A phenylalanine near the start of the thioredoxin chain marks the site addressed here, its ring lying against the first helix of an 84-residue minibinder.

The thioredoxin target has the sequence: MSSTVELTKENFDQTVTENEFVLIDFWASWCGPCRQFAPVYEKAAEENPDLVFGKIDTEAQPELAQAFGIQSIPTLMIVRDQVAVFAQPGALPEAALTDVIGQARKLDMDEVRKSVAEQQAQQGE

The starting binder has the sequence: DYRLAFRIFYLRFQFQLIQLRQTGDPREARRMLREFNRLYAPFKRLHDSGRLTEAQFREFARRADAILAAMQARLRELEAAAAQ

Co-folded model of the target and the binder:
């Protein structure tokens, strides 16, 4: 358990504002597949120290889970530059998580921002 | 307090827009638009009741409306493709 960060309604906004690439694991202790996914997620956090690996305990943060519309756990979400770029329910095997991270790293965020219509003033580079 | 709620609204629907651009199903796009409108309504009510400043709501509405316009454009593309 080296690099994961507990996310709460108190620190969520700051975490995604201050960090360019945040992963989020929505989980609960009673959830068998969540317990199977946890070591996969933690290993990925160790292998990617440049990224923030957050965890939302849905039992401790039910309001946060509800606001995101979480209907099943585990669910993985990735936020890059304050844009959600991936959200999928289900425990991922290690190879799948590695692939998802690799694809998320390759995103051209200028193109992503255009596709989600998140426009800034033209000036002010 | 409202900053977190705005943040989650943007993130949720920005991701849905990306997924719509990958899907070929207009029924999914219509469902996402209905959900957008349902979740937007409470913020409008907060504004109407004076619990949001004009500046806060204007900024939120500007960003939310941009997302909505893009979702609607994608729905029109999907409906045109389904018709032919």
């Amino acid at each position: 358990m080296s690099s994961t960060v507990e996310l709460t309604k108190e620190n969520f906004d700051q975490t995604v504002t201050e960090n360019e690439f945040v992963l989020i694991d929505f989980w609960a202790s009673w959830c068998g597949p969540c317990r199977q996914f946890a070591p996969v997620y933690e290993k990925a956090a160790e292998e990617n120290p440049d990224l923030v690996f957050g965890k939302i305990d849905t039992e401790a943060q039910p309001e946060l889970a509800q606001a995101f519309g979480i209907q099943s756990i585990p669910t993985l979400m990735i936020v890059r530059d304050q844009v959600a770029v991936f959200a999928q329910p289900g425990a991922l095997p290690e190879a799948a998580l590695t692939d998802v991270i690799g694809q998320a790293r390759k995103l051209d965020m200028d193109e992503v921002r255009k596709s989600v219509a998140e426009q800034q003033a033209q000036q002010g580079e | 307090d409202y900053r977190l709620a705005f943040r989650i609204f943007y993130l949720r629907f920005q991701f849905q827009l990306i997924q719509l651009r990958q899907t070929g199903d207009p029924r999914e796009a219509r469902r996402m638009l209905r959900e957008f409108n349902r979740l937007y309504a409470p913020f409008k009510r907060l504004h109407d009741s004076g619990r949001l400043t004009e500046a806060q709501f204007r900024e939120f509405a500007r960003r939310a409306d941009a997302i909505l316009a893009a979702m609607q454009a994608r729905l029109r593309e999907l409906e045109a493709a389904a018709a032919q």

At the outset, binder helix 1 runs from the target's helical Phe12 and Phe68, across the strand from Val83 to Ala87, to the region around Val116, while helix 3 adds a salt bridge to target Glu118. Each trial edits the best design so far, called the template. All structures and effects come from a model's prediction of the interface, and none is measured.

For the L17R variant in trial 1, the predicted affinity declines. Leu17, in binder helix 1, rests against target Ser115 and Val116, whereas arginine leaves both and hydrogen-bonds to Gln119. The polar link apparently does not repay the lost packing, and the template keeps leucine.

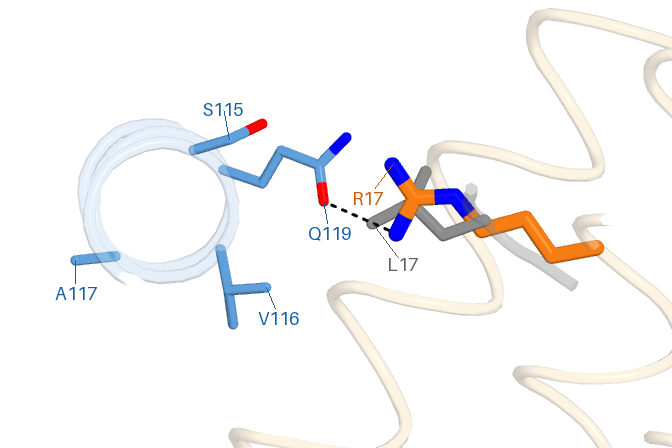
L17R is shown with target Ser115, Val116, Ala117 and Gln119, with the old side chain gray, the new one orange and the target residues blue. Only one of the repeated predictions is pictured each time, with dashes for its possible hydrogen bonds; the text goes by what most predictions agree on, which may be fewer bonds.

In trial 2, R7L probably makes no difference to binding. Binder Arg7 touches target Phe12 and Val16, forms a salt bridge with Asp13 and hydrogen-bonds to Thr17 and Gln82. Leucine simply packs against Phe12, Asp13, Val16 and Gln82, while binder Arg12 and Arg63 gain hydrogen bonds to the target backbone. These contacts may offset the lost polar network. The template is unchanged.

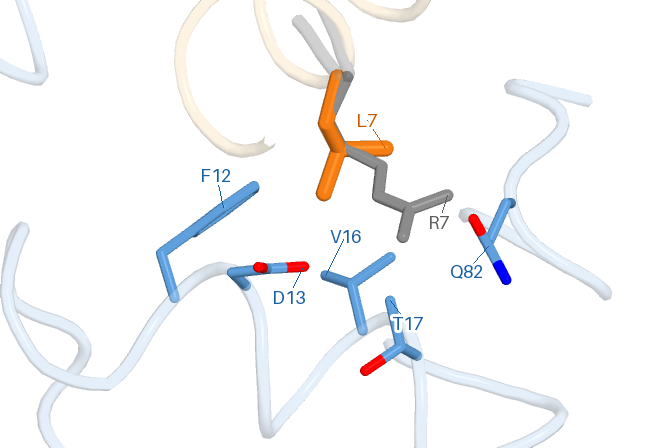
R7L is shown beside target Phe12, Asp13, Val16, Thr17 and Gln82.

In terms of predicted binding, Q14A in trial 3 is a large step backward from the template. Gln14, midway along binder helix 1, contacts target Val83 and Val116 and hydrogen-bonds to Glu118. The alanine variant cannot be placed on the target with confidence, so its contacts are unknown. A methyl group presumably lacks the reach and polarity this position needs.

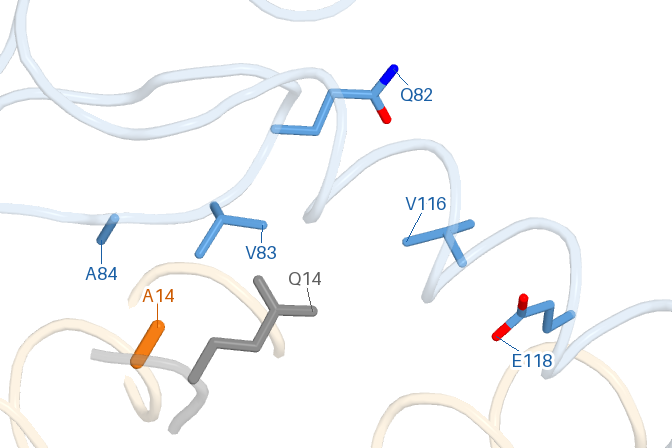
Q14A is shown with target Gln82, Val83, Ala84, Val116 and Glu118.

What Q14E does to modelled binding in trial 4 is improve it. Glutamate keeps the contact with target Val83, leaves Val116 and Glu118, and settles against Ala84, hydrogen-bonding to its backbone. A carboxylate is a good acceptor for a strand's free backbone NH, which may explain the gain. In helix 3, binder Arg63 now bonds to the backbone of target Gln82, and binder Ala70 meets target Gln119. Q14E is carried forward.

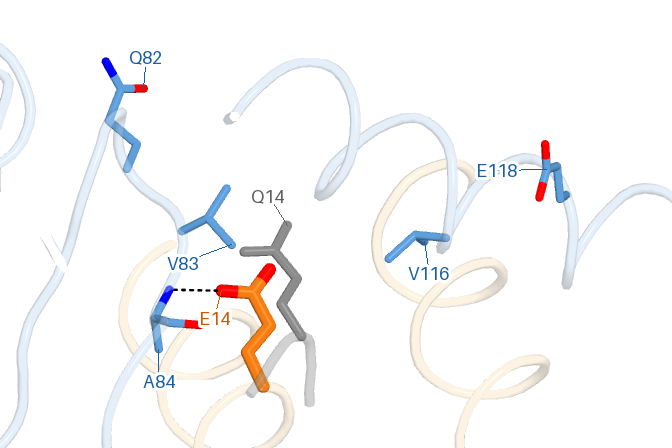
Q14E is shown with target Gln82, Val83, Ala84, Val116 and Glu118.

Trial 5 sets L4S against the target, with no appreciable change in predicted affinity. Leu4, near the start of binder helix 1, lies on target Lys9 and Phe12; the smaller serine touches Asp13 instead. Binder Ile8 takes up contact with target Phe12 as binder Arg7 releases it, so the ring may stay adequately covered. Leu4 is retained.

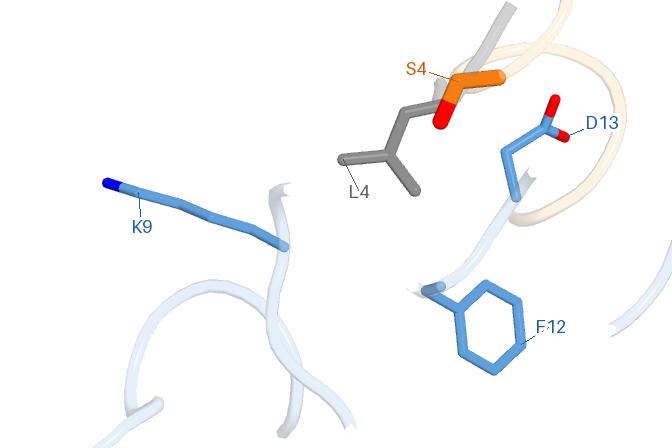
L4S is shown near target Lys9, Phe12 and Asp13.

For the I18Y variant in trial 6, the computed affinity declines sharply. Both side chains lie on the target strand at Val85, Phe86 and Ala87, so the immediate partners do not explain the loss. Elsewhere, binder Glu14 loses its packing against target Ala84, and binder Ala69 and Ala70 part from target Gln123 and Gln119. The bulky ring may shift how the helices sit.

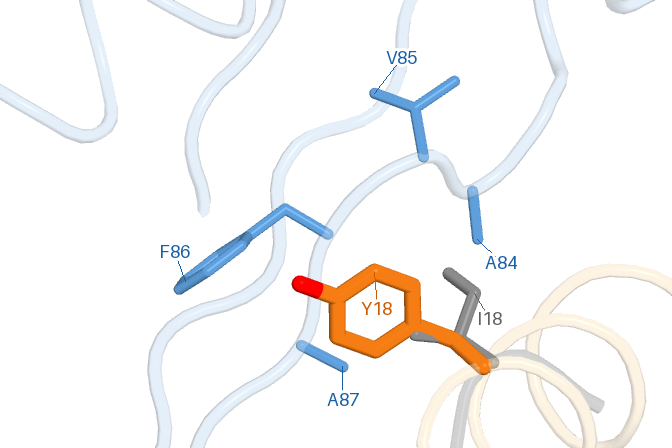
I18Y is shown against target Ala84, Val85, Phe86 and Ala87.

In trial 7, I8F probably impairs binding. Binder Ile8 fits against the helical patch of target Leu64, Ala67 and Phe68. Phenylalanine keeps these partners and reaches Phe12, but binder Leu4 and Arg7 both lose that ring, and Leu4 also leaves target Lys9. The larger side chain seems to win its extra contact by crowding its neighbors.

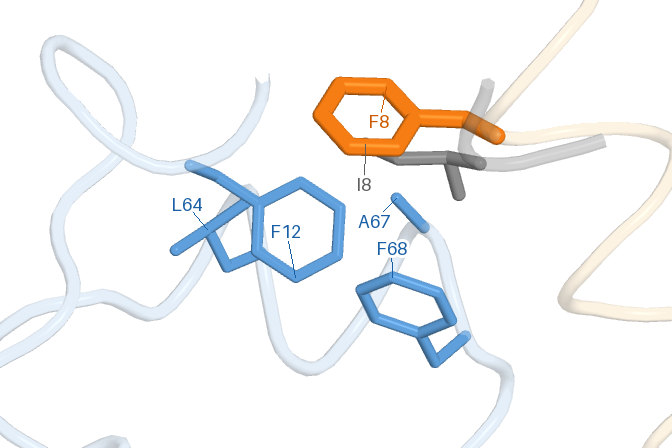
I8F is shown among target Phe12, Leu64, Ala67 and Phe68.

In terms of expected binding, Q19M in trial 8 is an improvement over the template. Gln19, farther along binder helix 1, only grazes target Ala87 and Pro89, while methionine packs against both. A flexible, nonpolar side chain plausibly suits these hydrophobic residues better than an amide does. Q19M joins Q14E in the template.

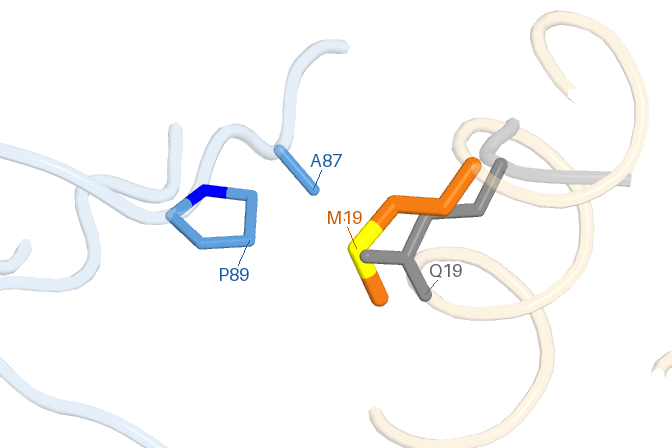
Q19M is shown beside target Ala87 and Pro89.

What F15E does to predicted binding in trial 9 is reduce it. Binder Phe15 contacts target Met77 and Ala87, both in strands, and glutamate contacts the same pair. With the partners unchanged, the likely cost is chemical: a carboxylate gives up water to lie on a nonpolar surface that offers no countercharge.

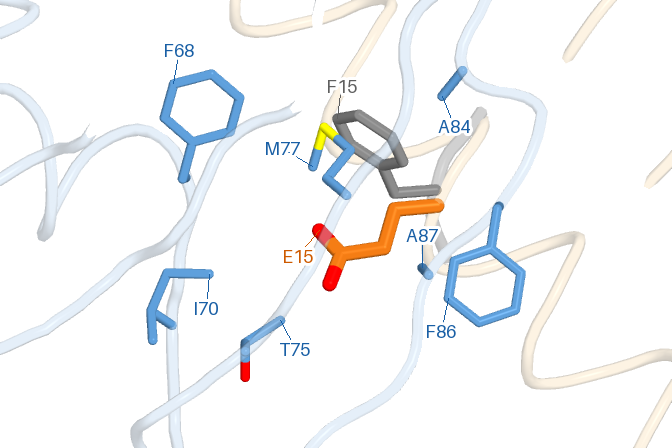
F15E is shown with target Phe68, Ile70, Thr75, Met77, Ala84, Phe86 and Ala87.

Variant R7Y, modelled against the target in trial 10, shows a large loss in affinity. Binder Arg7 lies on target Phe12 and Val16, pairs with Asp13 and hydrogen-bonds to Gln82; tyrosine merely touches Asp13, Thr17 and Gln82. Since leucine is tolerated here, the missing salt bridge alone is an unlikely cause. Tyrosine may fare poorly because it gives up both the polar bonds and the hydrophobic partners.

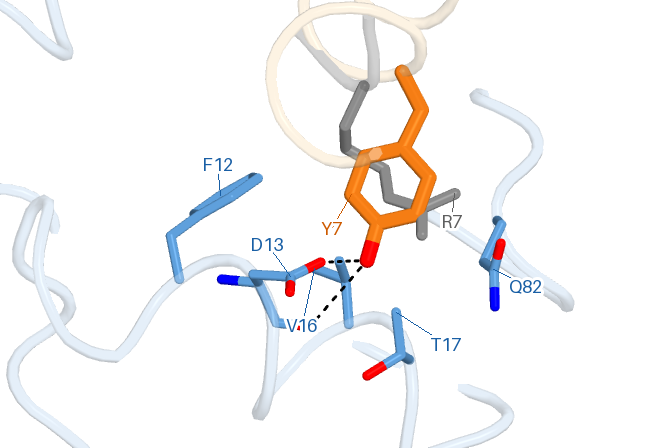
R7Y is shown beside target Phe12, Asp13, Val16, Thr17 and Gln82.

For the L11A variant in trial 11, the predicted affinity falls steeply. Binder Leu11 sits where the target's helices meet its sheet, among Phe12, Phe68, Val79, Val83 and Ala84. With alanine, no reliable arrangement of the complex emerges. Leucine therefore appears to be a central anchor, filling a hydrophobic hollow that a methyl group would leave largely empty.

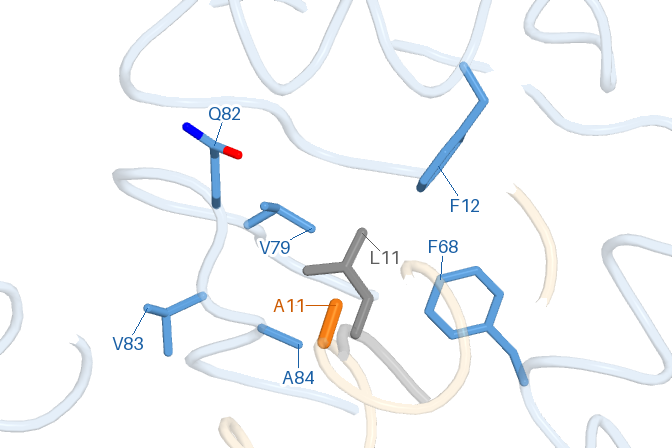
L11A is shown among target Phe12, Phe68, Val79, Gln82, Val83 and Ala84.

In trial 12, I18E is predicted to impair binding severely. Binder Ile18 spans the target strand from Ala84 to Ala87, but glutamate retains only Val85. A charged group is probably a poor cover for this nonpolar stretch. Together with the tyrosine result, this suggests that position 18 needs both hydrophobicity and a compact shape.

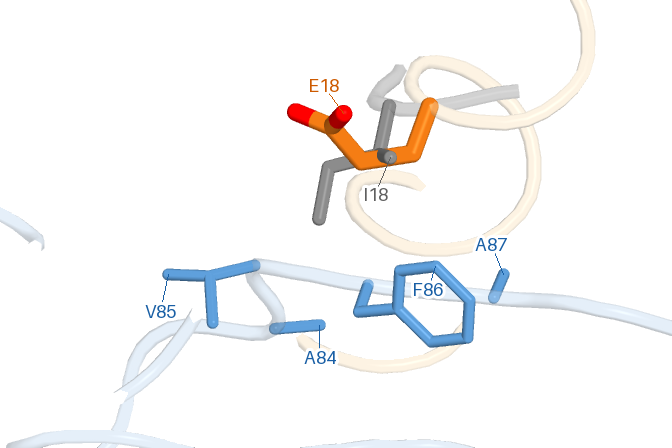
I18E is shown against target Ala84, Val85, Phe86 and Ala87.

In terms of computed binding, I8L in trial 13 is neither a gain nor a loss. Leucine keeps the contacts of binder Ile8 with target Leu64, Ala67 and Phe68 and adds Phe12. Phenylalanine reaches the same residues yet does worse, so size and shape seem to matter more here than the list of partners. Ile8 stays in the template.

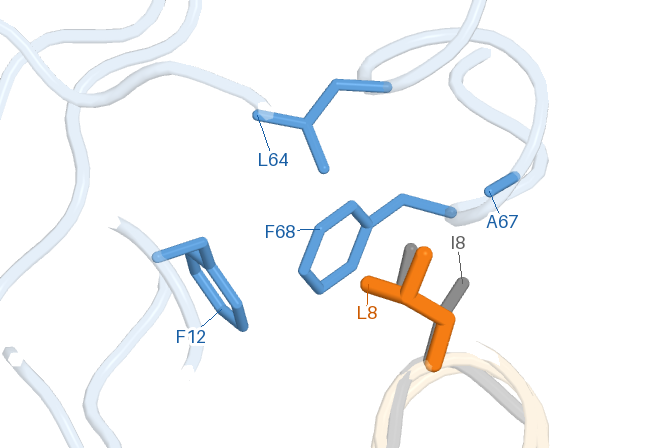
I8L is shown among target Phe12, Leu64, Ala67 and Phe68.

What E14F does to expected binding in trial 14 is reduce it greatly. Binder Glu14 hydrogen-bonds to the backbone of target Ala84, which a phenyl ring cannot do, and the variant's placement on the target is uncertain. With both small and large nonpolar residues faring badly, position 14 appears to need a hydrogen-bonding tip at the reach of glutamine or glutamate.

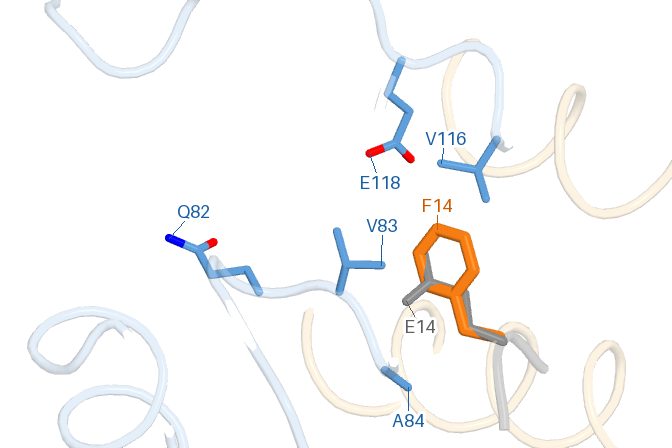
E14F is shown with target Gln82, Val83, Ala84, Val116 and Glu118.

Trial 15 sets F15M against the target, with a gain in predicted affinity. Methionine preserves the contacts of binder Phe15 with target Met77 and Ala87 and extends to Ile70 in a loop. Binder Met19 also picks up target Gln88. A flexible chain may follow this surface more closely than a rigid ring, without the charge that glutamate brings. F15M is carried forward.

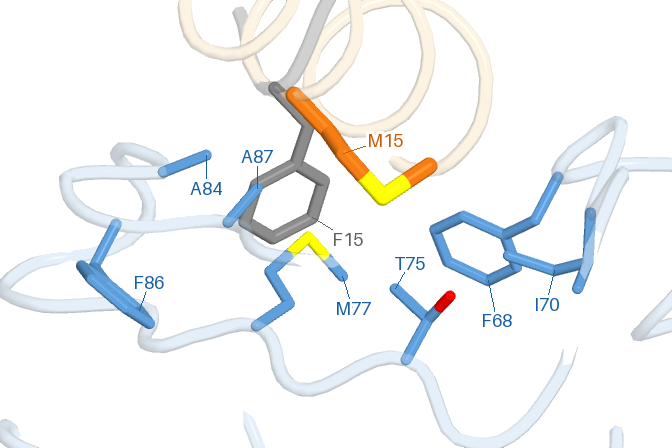
F15M is shown with target Phe68, Ile70, Thr75, Met77, Ala84, Phe86 and Ala87.

For the L4M variant in trial 16, the modelled affinity holds steady. Binder Leu4 touches only target Phe12 in this template, and methionine adds Lys9 and Asp13. Meanwhile, binder Arg3 loses its salt bridge to target Asp13, and binder Arg7 its hydrogen bond to target Thr17. As with serine, contacts at this end seem to rearrange with little net effect, and the edit is not kept.

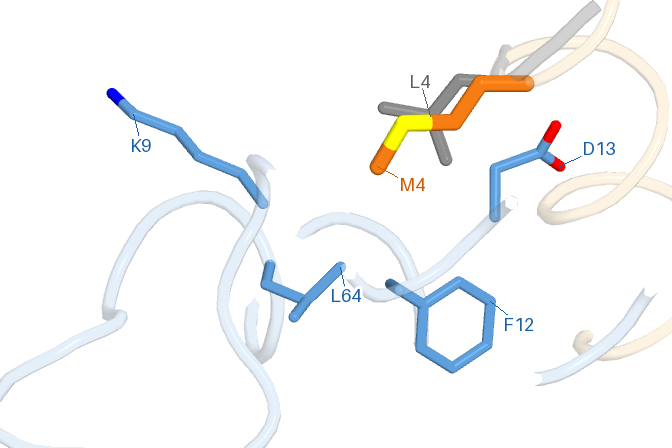
L4M is shown near target Lys9, Phe12, Asp13 and Leu64.

In trial 17, R7L, now made on the updated template, probably leaves binding as it is. Leucine keeps target Phe12, gains Val16 and still touches Asp13, but gives up arginine's salt bridge, its hydrogen bond to Thr17 and its contact with Gln82. Aliphatic packing again appears to substitute for polar bonding. The template keeps Arg7.

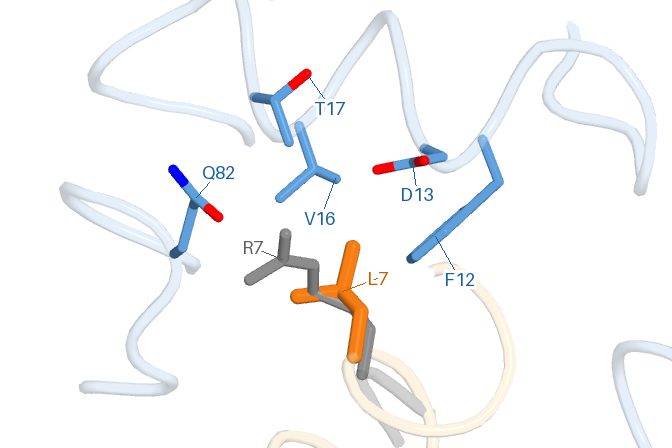
R7L is shown with target Phe12, Asp13, Val16, Thr17 and Gln82.

In terms of predicted binding, A66E in trial 18 is about level with the template. Ala66, in binder helix 3, touches target Gln120, and glutamate also reaches Val116 but forms no salt bridge. Binder Arg21 gains a hydrogen bond to target Gln119, while the backbone of binder Arg62 loses its bond to target Gln120. These exchanges may cancel, and Ala66 remains.

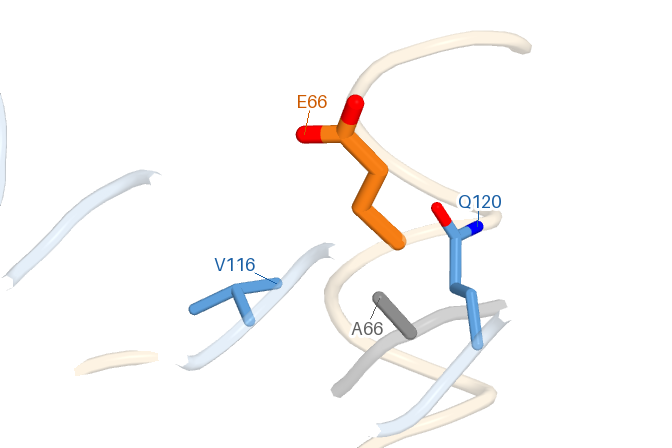
A66E is shown beside target Val116 and Gln120.

The best design overall is that of trial 15, which combines Q14E, F15M and Q19M. It is predicted to bind far better than the starting design, and its interface is modelled with confidence.

Its sequence is: DYRLAFRIFYLRFEMQLIMLRQTGDPREARRMLREFNRLYAPFKRLHDSGRLTEAQFREFARRADAILAAMQARLRELEAAAAQ

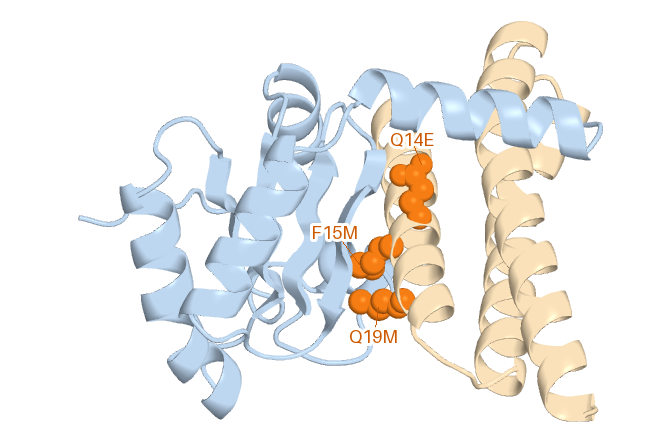
The final complex is shown with the target pale blue, the binder pale orange and the side chains that differ from the start as orange spheres.

Against this site, the predictions favor a helix with a largely aliphatic face and a well-placed polar group. Binder Leu11 fills the hollow around target Phe12, Phe68 and Val79, and a compact Ile18 covers the strand from Ala84 to Ala87. Between them, position 14 does best with glutamate bonded to the backbone of target Ala84. Flexible methionines suit binder position 15, against target Ile70, Met77 and Ala87, and position 19, against Ala87 through Pro89. Position 8 accepts isoleucine or leucine.

The margins appear more permissive: binder position 4 takes leucine, serine or methionine, position 7 arginine or leucine, and position 66 alanine or glutamate. The predictions disfavor shortening positions 11 or 14 to alanine, placing glutamate at 15 or 18, and replacing Leu17 with arginine. They also weigh against aromatic bulk, since the ring examined at each of positions 7, 8, 14, 15 and 18 fares worse than the nonaromatic side chain the best design carries there.